The target was a bacterial response regulator receiver protein.

Target sequence: MVHVLVVDDDFSIRQVIRFALEDEGYSVDEAPDGEAALAAIDLHHPDVILLDMRMPGMDGWDFVERYREHHGHRAPIIILTASQDPFRGREEIHPENHLAKPFDLDVLLERIAALVERAAGEEG

Starting binder sequence: SITPEELGRVGLRLIKARKGEEREALYRVFDNAAREGLEKIEDPEEREKLLRVRETLREMYLQ

Here is the predicted structure of the unmutated complex.
Amino acid sequence: MVHVLVVDDDFSIRQVIRFALEDEGYSVDEAPDGEAALAAIDLHHPDVILLDMRMPGMDGWDFVERYREHHGHRAPIIILTASQDPFRGREEIHPENHLAKPFDLDVLLERIAALVERAAGEEG
Amino acid sequence: SITPEELGRVGLRLIKARKGEEREALYRVFDNAAREGLEKIEDPEEREKLLRVRETLREMYLQ
Repeated sequence: MVHVLVVDDDFSIRQVIRFALEDEGYSVDEAPDGEAALAAIDLHHPDVILLDMRMPGMDGWDFVERYREHHGHRAPIIILTASQDPFRGREEIHPENHLAKPFDLDVLLERIAALVERAAGEEG
Repeated sequence: SITPEELGRVGLRLIKARKGEEREALYRVFDNAAREGLEKIEDPEEREKLLRVRETLREMYLQ
């Protein structure tokens, strides 16, 4: 069962995403900000992270840096944004993908499936 | 944040596919999100879209 961590400060939006993902058979954890997300990862490592970059506290880039420094085990990250955010110049720091809102469920599922398959195909 | 169109599309798909308590839970979650959007959005066109989403979700739920 694929385990997804959803990081978004909007409670209602997190619930919408949770139900959409659970309907497809994913197991879902939630975090309202980057620090909560780091704590959640320590408790249960996700297979994929969905990250909303519009968090005024620890922003998404600070979260990505902290996550990469903290651990060698790394889940791929899908960045969710409502617009063309300036983070595109930072794609080199390895956000696995980004997805603009509004998003279709099929597109989100396709991105998750691709990231999971890529990780499973990894060789030593 | 999520747009009214995205909220409506996902909500209708999920509610349509479910029955019983799960259908009710999905309706409540999506309708609450739309209602909260109405508390935040001032643009008349966007508010009209959210009102239409709420009506559409209710109609689907009651079927």

All structures and binding outcomes here are predictions, with no experimental measurements behind them.

## Variant 1: E36→T

The change E36→T, in the binder's second helix, left predicted binding about the same, so the starting design remained the baseline. E36 had formed a hydrogen bond with target S12. The variant could not be placed reliably on the target, but the outcome suggested that this glutamate contributed little.

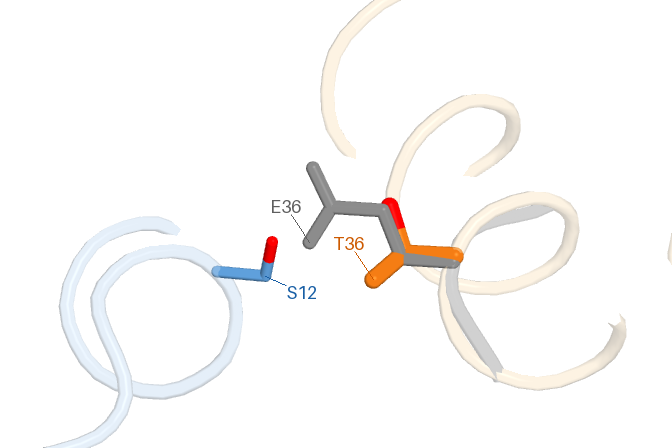
E36→T overlaid on the baseline pose near target S12, with the old side chain gray, the new one orange and the target residue blue. Here and below, any dashes link polar atoms that lie close in one sampled model; the text goes by what most predictions agree on, which may be fewer bonds.

## Variant 2: R9→M

R9→M, in the first helix, scored below the baseline. R9 had no consistent target contact in the starting design, and the methionine variant's placement was uncertain, so the contacts did not explain the loss.

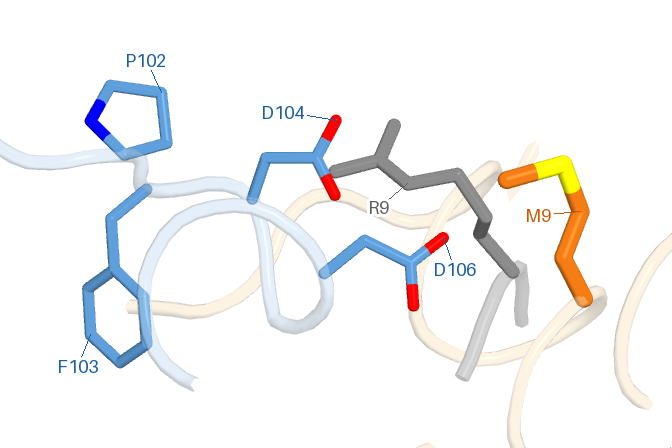
R9→M near target P102, F103, D104 and D106.

## Variant 3: R9→K

The more conservative R9→K also gave a poorer predicted binder. Again, no dependable complex emerged. Since lysine kept the positive charge, arginine's reach or its guanidinium group may have mattered as well.

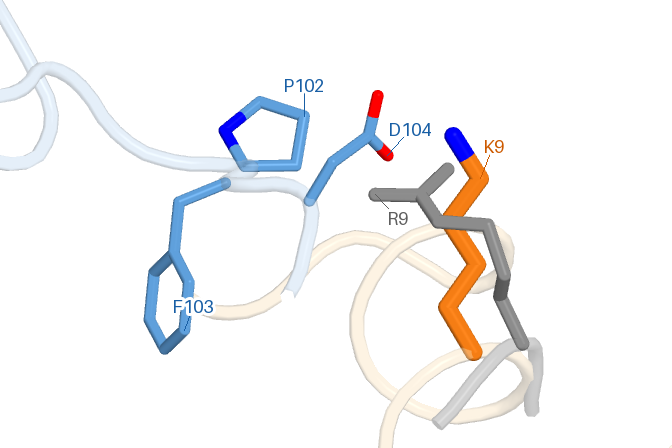
R9→K overlaid on the baseline pose, with target P102, F103 and D104.

## Variant 4: R18→K

R18→K, in the loop after the first helix, was predicted to impair binding. Binder R18 had formed a salt bridge with target D23. The shorter lysine may have reproduced that pairing poorly, although its position was unresolved.

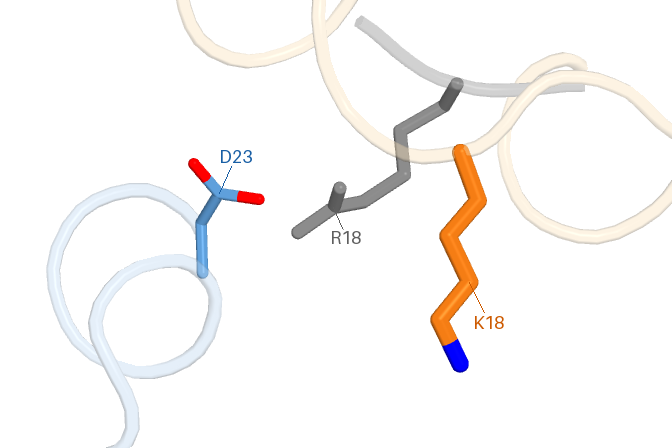
R18→K overlaid on the baseline pose, with target D23.

## Variant 5: L26→V

L26→V, in the second helix, was computed to be favorable and became part of the baseline. Both leucine and valine rested against target F19. With the partner unchanged, the gain plausibly came from shape, the compact, β-branched valine fitting better beside the aromatic ring.

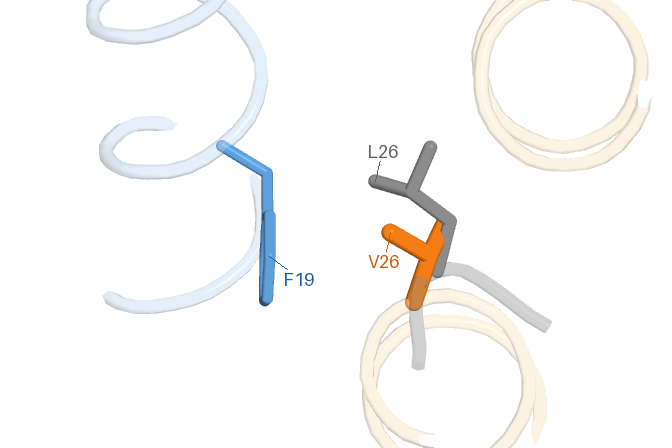
L26→V beside target F19.

## Variant 6: V26→I

V26→I scored about level with the baseline, and valine was retained. Isoleucine preserved the contact with target F19, while binder T3 gained one with target F103, to no clear benefit. Both side chains branch at the β-carbon, suggesting that this shape mattered more than small size.

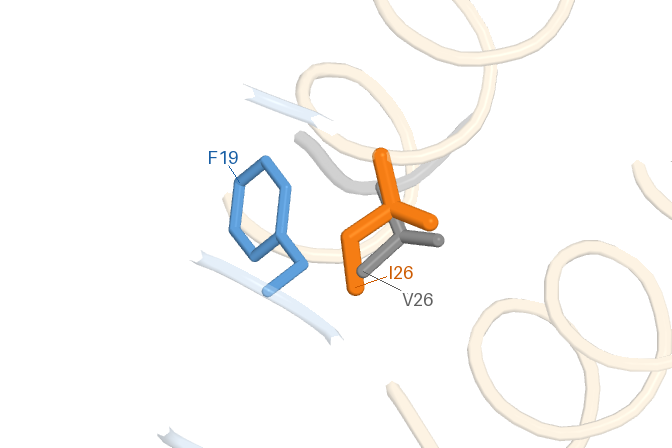
V26→I beside target F19.

## Variant 7: L14→R

L14→R, in the first helix, produced a far poorer predicted binder. Leucine had lain against target F19 and D23, and the variant had no reliable binding orientation. Although arginine could in principle pair with D23, losing the nonpolar surface next to F19 probably outweighed any such attraction.

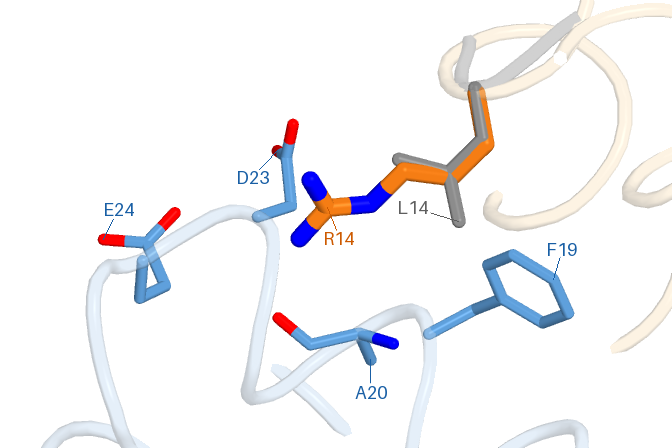
L14→R overlaid on the baseline pose, with target F19, A20, D23 and E24.

## Variant 8: E6→R

The charge reversal E6→R, early in the first helix, scored far below the baseline. E6 had touched target D104 despite their like charges and had hydrogen-bonded to the backbone of target L105. Arginine's contacts could not be established. It may have been too bulky, and its side chain could not accept a backbone hydrogen bond as glutamate could.

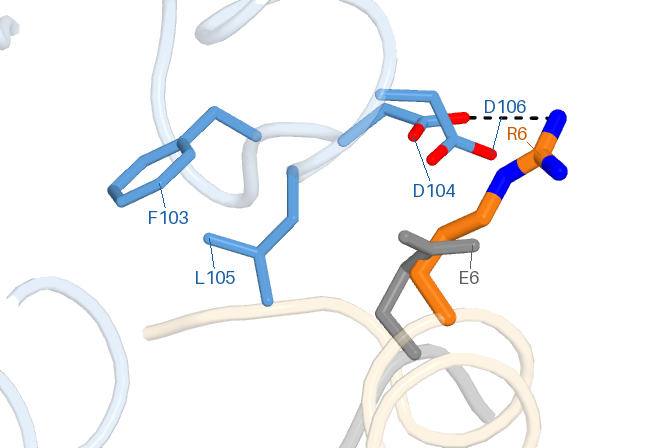
E6→R near target F103, D104, L105 and D106.

## Variant 9: A33→M

In the second helix, A33→M was computed to be unfavorable. Alanine had only grazed target S12 and V16. Such light contact need not mean that there was a cavity to fill, and methionine may have crowded the interface, though its placement remained uncertain.

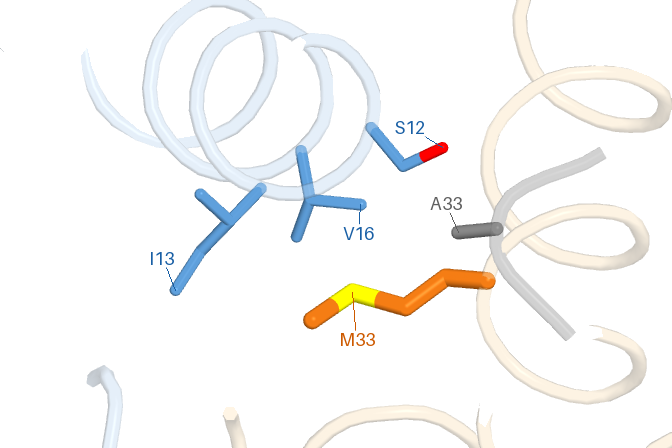
A33→M near target S12, I13 and V16.

## Variant 10: R18→Y

R18→Y was predicted to impair binding severely. The change removed the loop's salt bridge to target D23, and no trustworthy arrangement replaced it. Lysine's smaller penalty, albeit against an earlier baseline, suggested that positive charge supplied part of the benefit here and arginine's geometry supplied more.

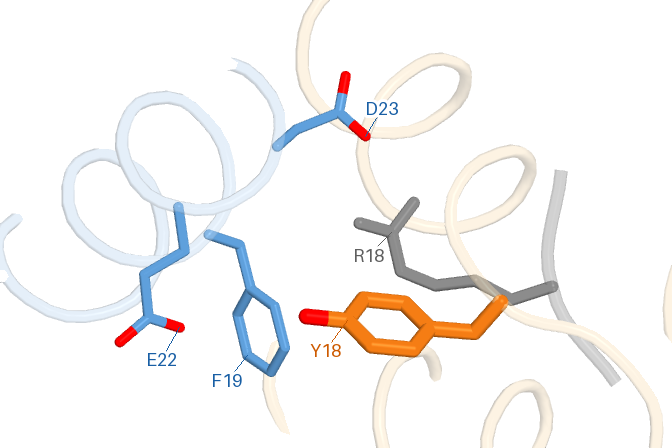
R18→Y overlaid on the baseline pose, with target F19, E22 and D23.

## Variant 11: F30→R

With F30→R in the second helix, the design scored far below the baseline. Phenylalanine had made a hydrophobic contact with target V16, whereas the arginine variant could not be positioned with confidence. Burying a charge there was probably costly and might also have disturbed the binder's own fold.

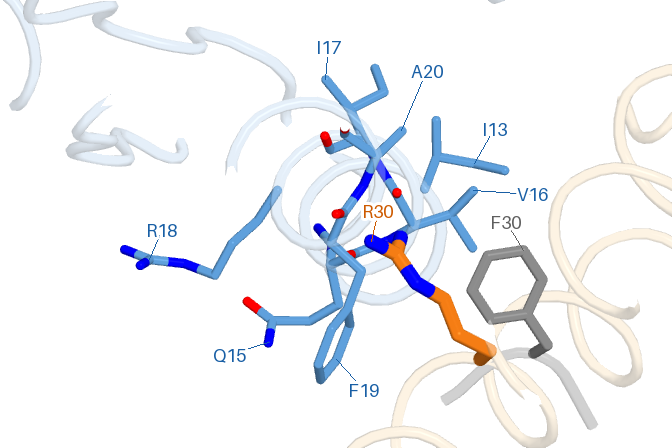
F30→R overlaid on the baseline pose, with target residues including I13, V16, F19 and A20.

## Variant 12: S1→Y

At the binder's N-terminus, S1→Y gave a poorer predicted binder. Serine had sat against target K101, while tyrosine merely brushed target I13, K101, P102 and F103. The large ring apparently traded one close contact for glancing ones.

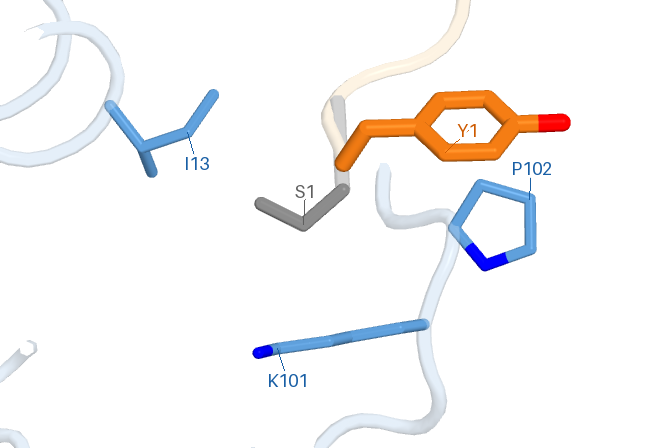
S1→Y near target I13, K101 and P102.

## Variant 13: V10→E

V10→E, in the first helix, was computed to be strongly unfavorable. Valine had nestled against target L105, and glutamate's position was undetermined. A carboxylate would suit that nonpolar neighbor poorly and would add negative charge near target D104 and D106, either of which could account for the loss.

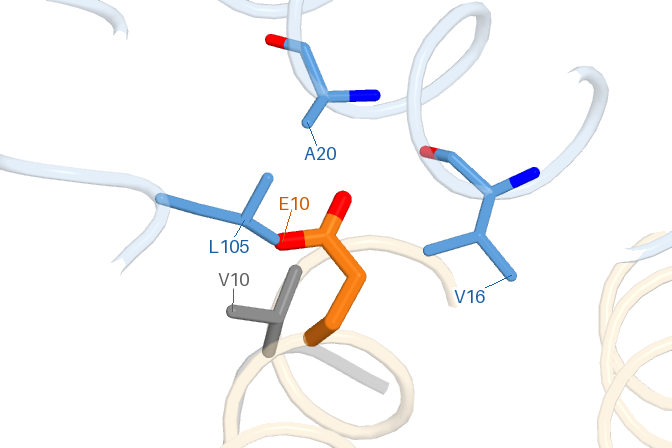
V10→E overlaid on the baseline pose, with target V16, A20 and L105.

## Variant 14: N32→G

N32→G, in the second helix, made little difference to predicted binding and was not kept. Asparagine and glycine each made only marginal contact with target S12, consistent with a peripheral position whose side chain mattered little.

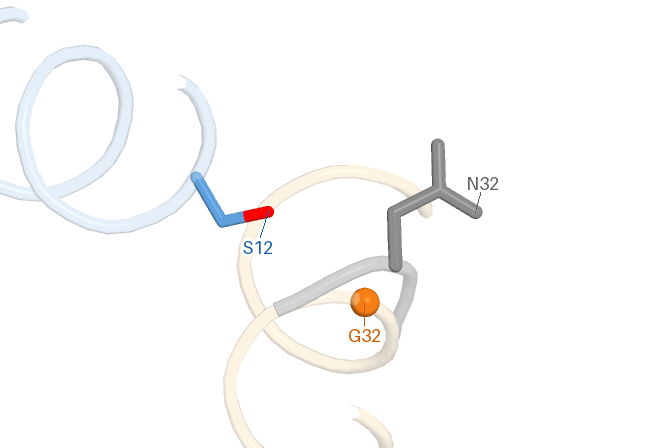
N32→G beside target S12.

## Variant 15: R9→G

R9→G yielded a far poorer predicted binder. In this baseline, unlike the starting design, R9 formed a salt bridge with target D106. Glycine could not supply that interaction and may also have loosened the first helix, though the variant's complex was too uncertain to tell. Together with the methionine and lysine results, this pointed to a specific preference for arginine.

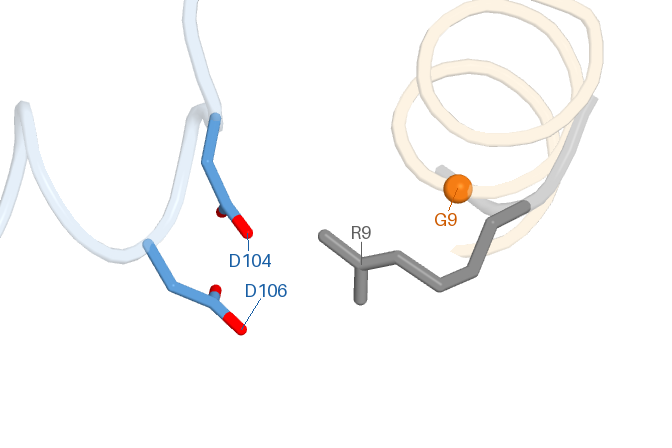
R9→G overlaid on the baseline pose, with target D104 and D106.

## Variant 16: T3→V

T3→V, in the N-terminal loop, was predicted to improve binding and was carried forward. Threonine had contacted target P102. Valine lay against both P102 and F103, and its backbone formed a hydrogen bond with that of F103. Exchanging a hydroxyl for a methyl group apparently seated the binder better along this target loop, even though binder E6 lost its hydrogen bond to the backbone of target L105.

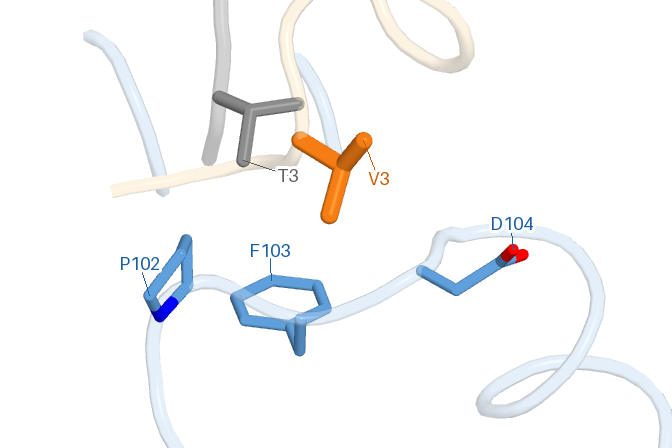
T3→V near target P102, F103 and D104.

## Variant 17: E6→S

E6→S scored far above the baseline and was adopted. Glutamate had touched target D104 and hydrogen-bonded to the backbone of target D106, holding its negative charge close to both aspartates. Serine fitted against target D104 and L105 and hydrogen-bonded to the L105 backbone. Target D104 also gained a contact with binder V3 and a salt bridge with binder R9.

Relief of charge repulsion probably helped, but arginine had also removed the negative charge and had fared badly. The position therefore seemed to favor a small, neutral side chain able to bond to the target backbone.

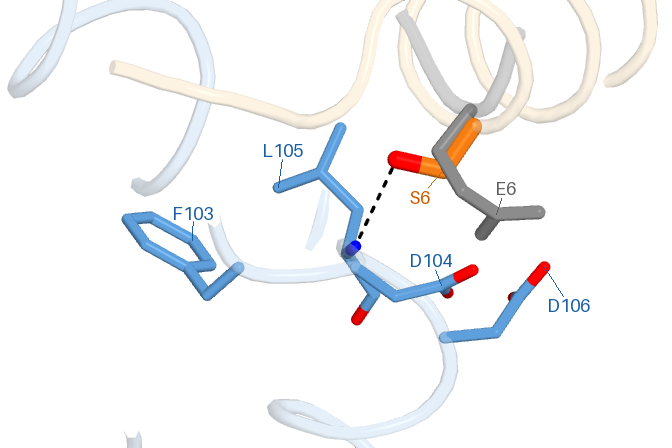
E6→S near target F103, D104, L105 and D106.

## The resulting design

The best design combined L26→V, T3→V and E6→S. It was a far better predicted binder than the starting design, and its interface was modelled with confidence.

Final binder sequence: SIVPESLGRVGLRLIKARKGEEREAVYRVFDNAAREGLEKIEDPEEREKLLRVRETLREMYLQ

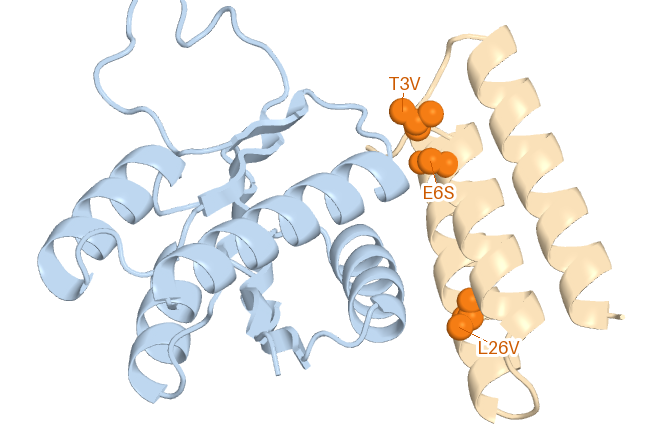
The whole final complex, with the target pale blue, the binder pale orange and the side chains changed by T3→V, E6→S and L26→V as orange spheres.

## What the predictions favored

The predictions favored a nonpolar binder face over target I13, V16, F19 and L105, supplied by binder I2, L7, V10, L14, V26, V29 and F30. A β-branched residue suited position 26, while the charges tried at positions 10, 14 and 30 were heavily penalized. The roles of I2, L7 and V29 rested on modelled contacts alone.

Along the target stretch from P102 to D106, the preferred binder residues were compact: valine at position 3 and serine at position 6, both making hydrogen bonds to the target backbone. The target's acidic residues were best met by arginine, with binder R9 pairing with D104 and D106, and binder R18 with D23. Binder R13 and K40 formed further salt bridges, to target D106 and D10 respectively, but were never varied. Positions 32 and 36, near target S12, each tolerated the one change tried.

The predictions argued against bulky replacements at binder positions 1 and 33, a long charged side chain of either sign at position 6, loss of arginine at position 9 or 18, and charge within the nonpolar face.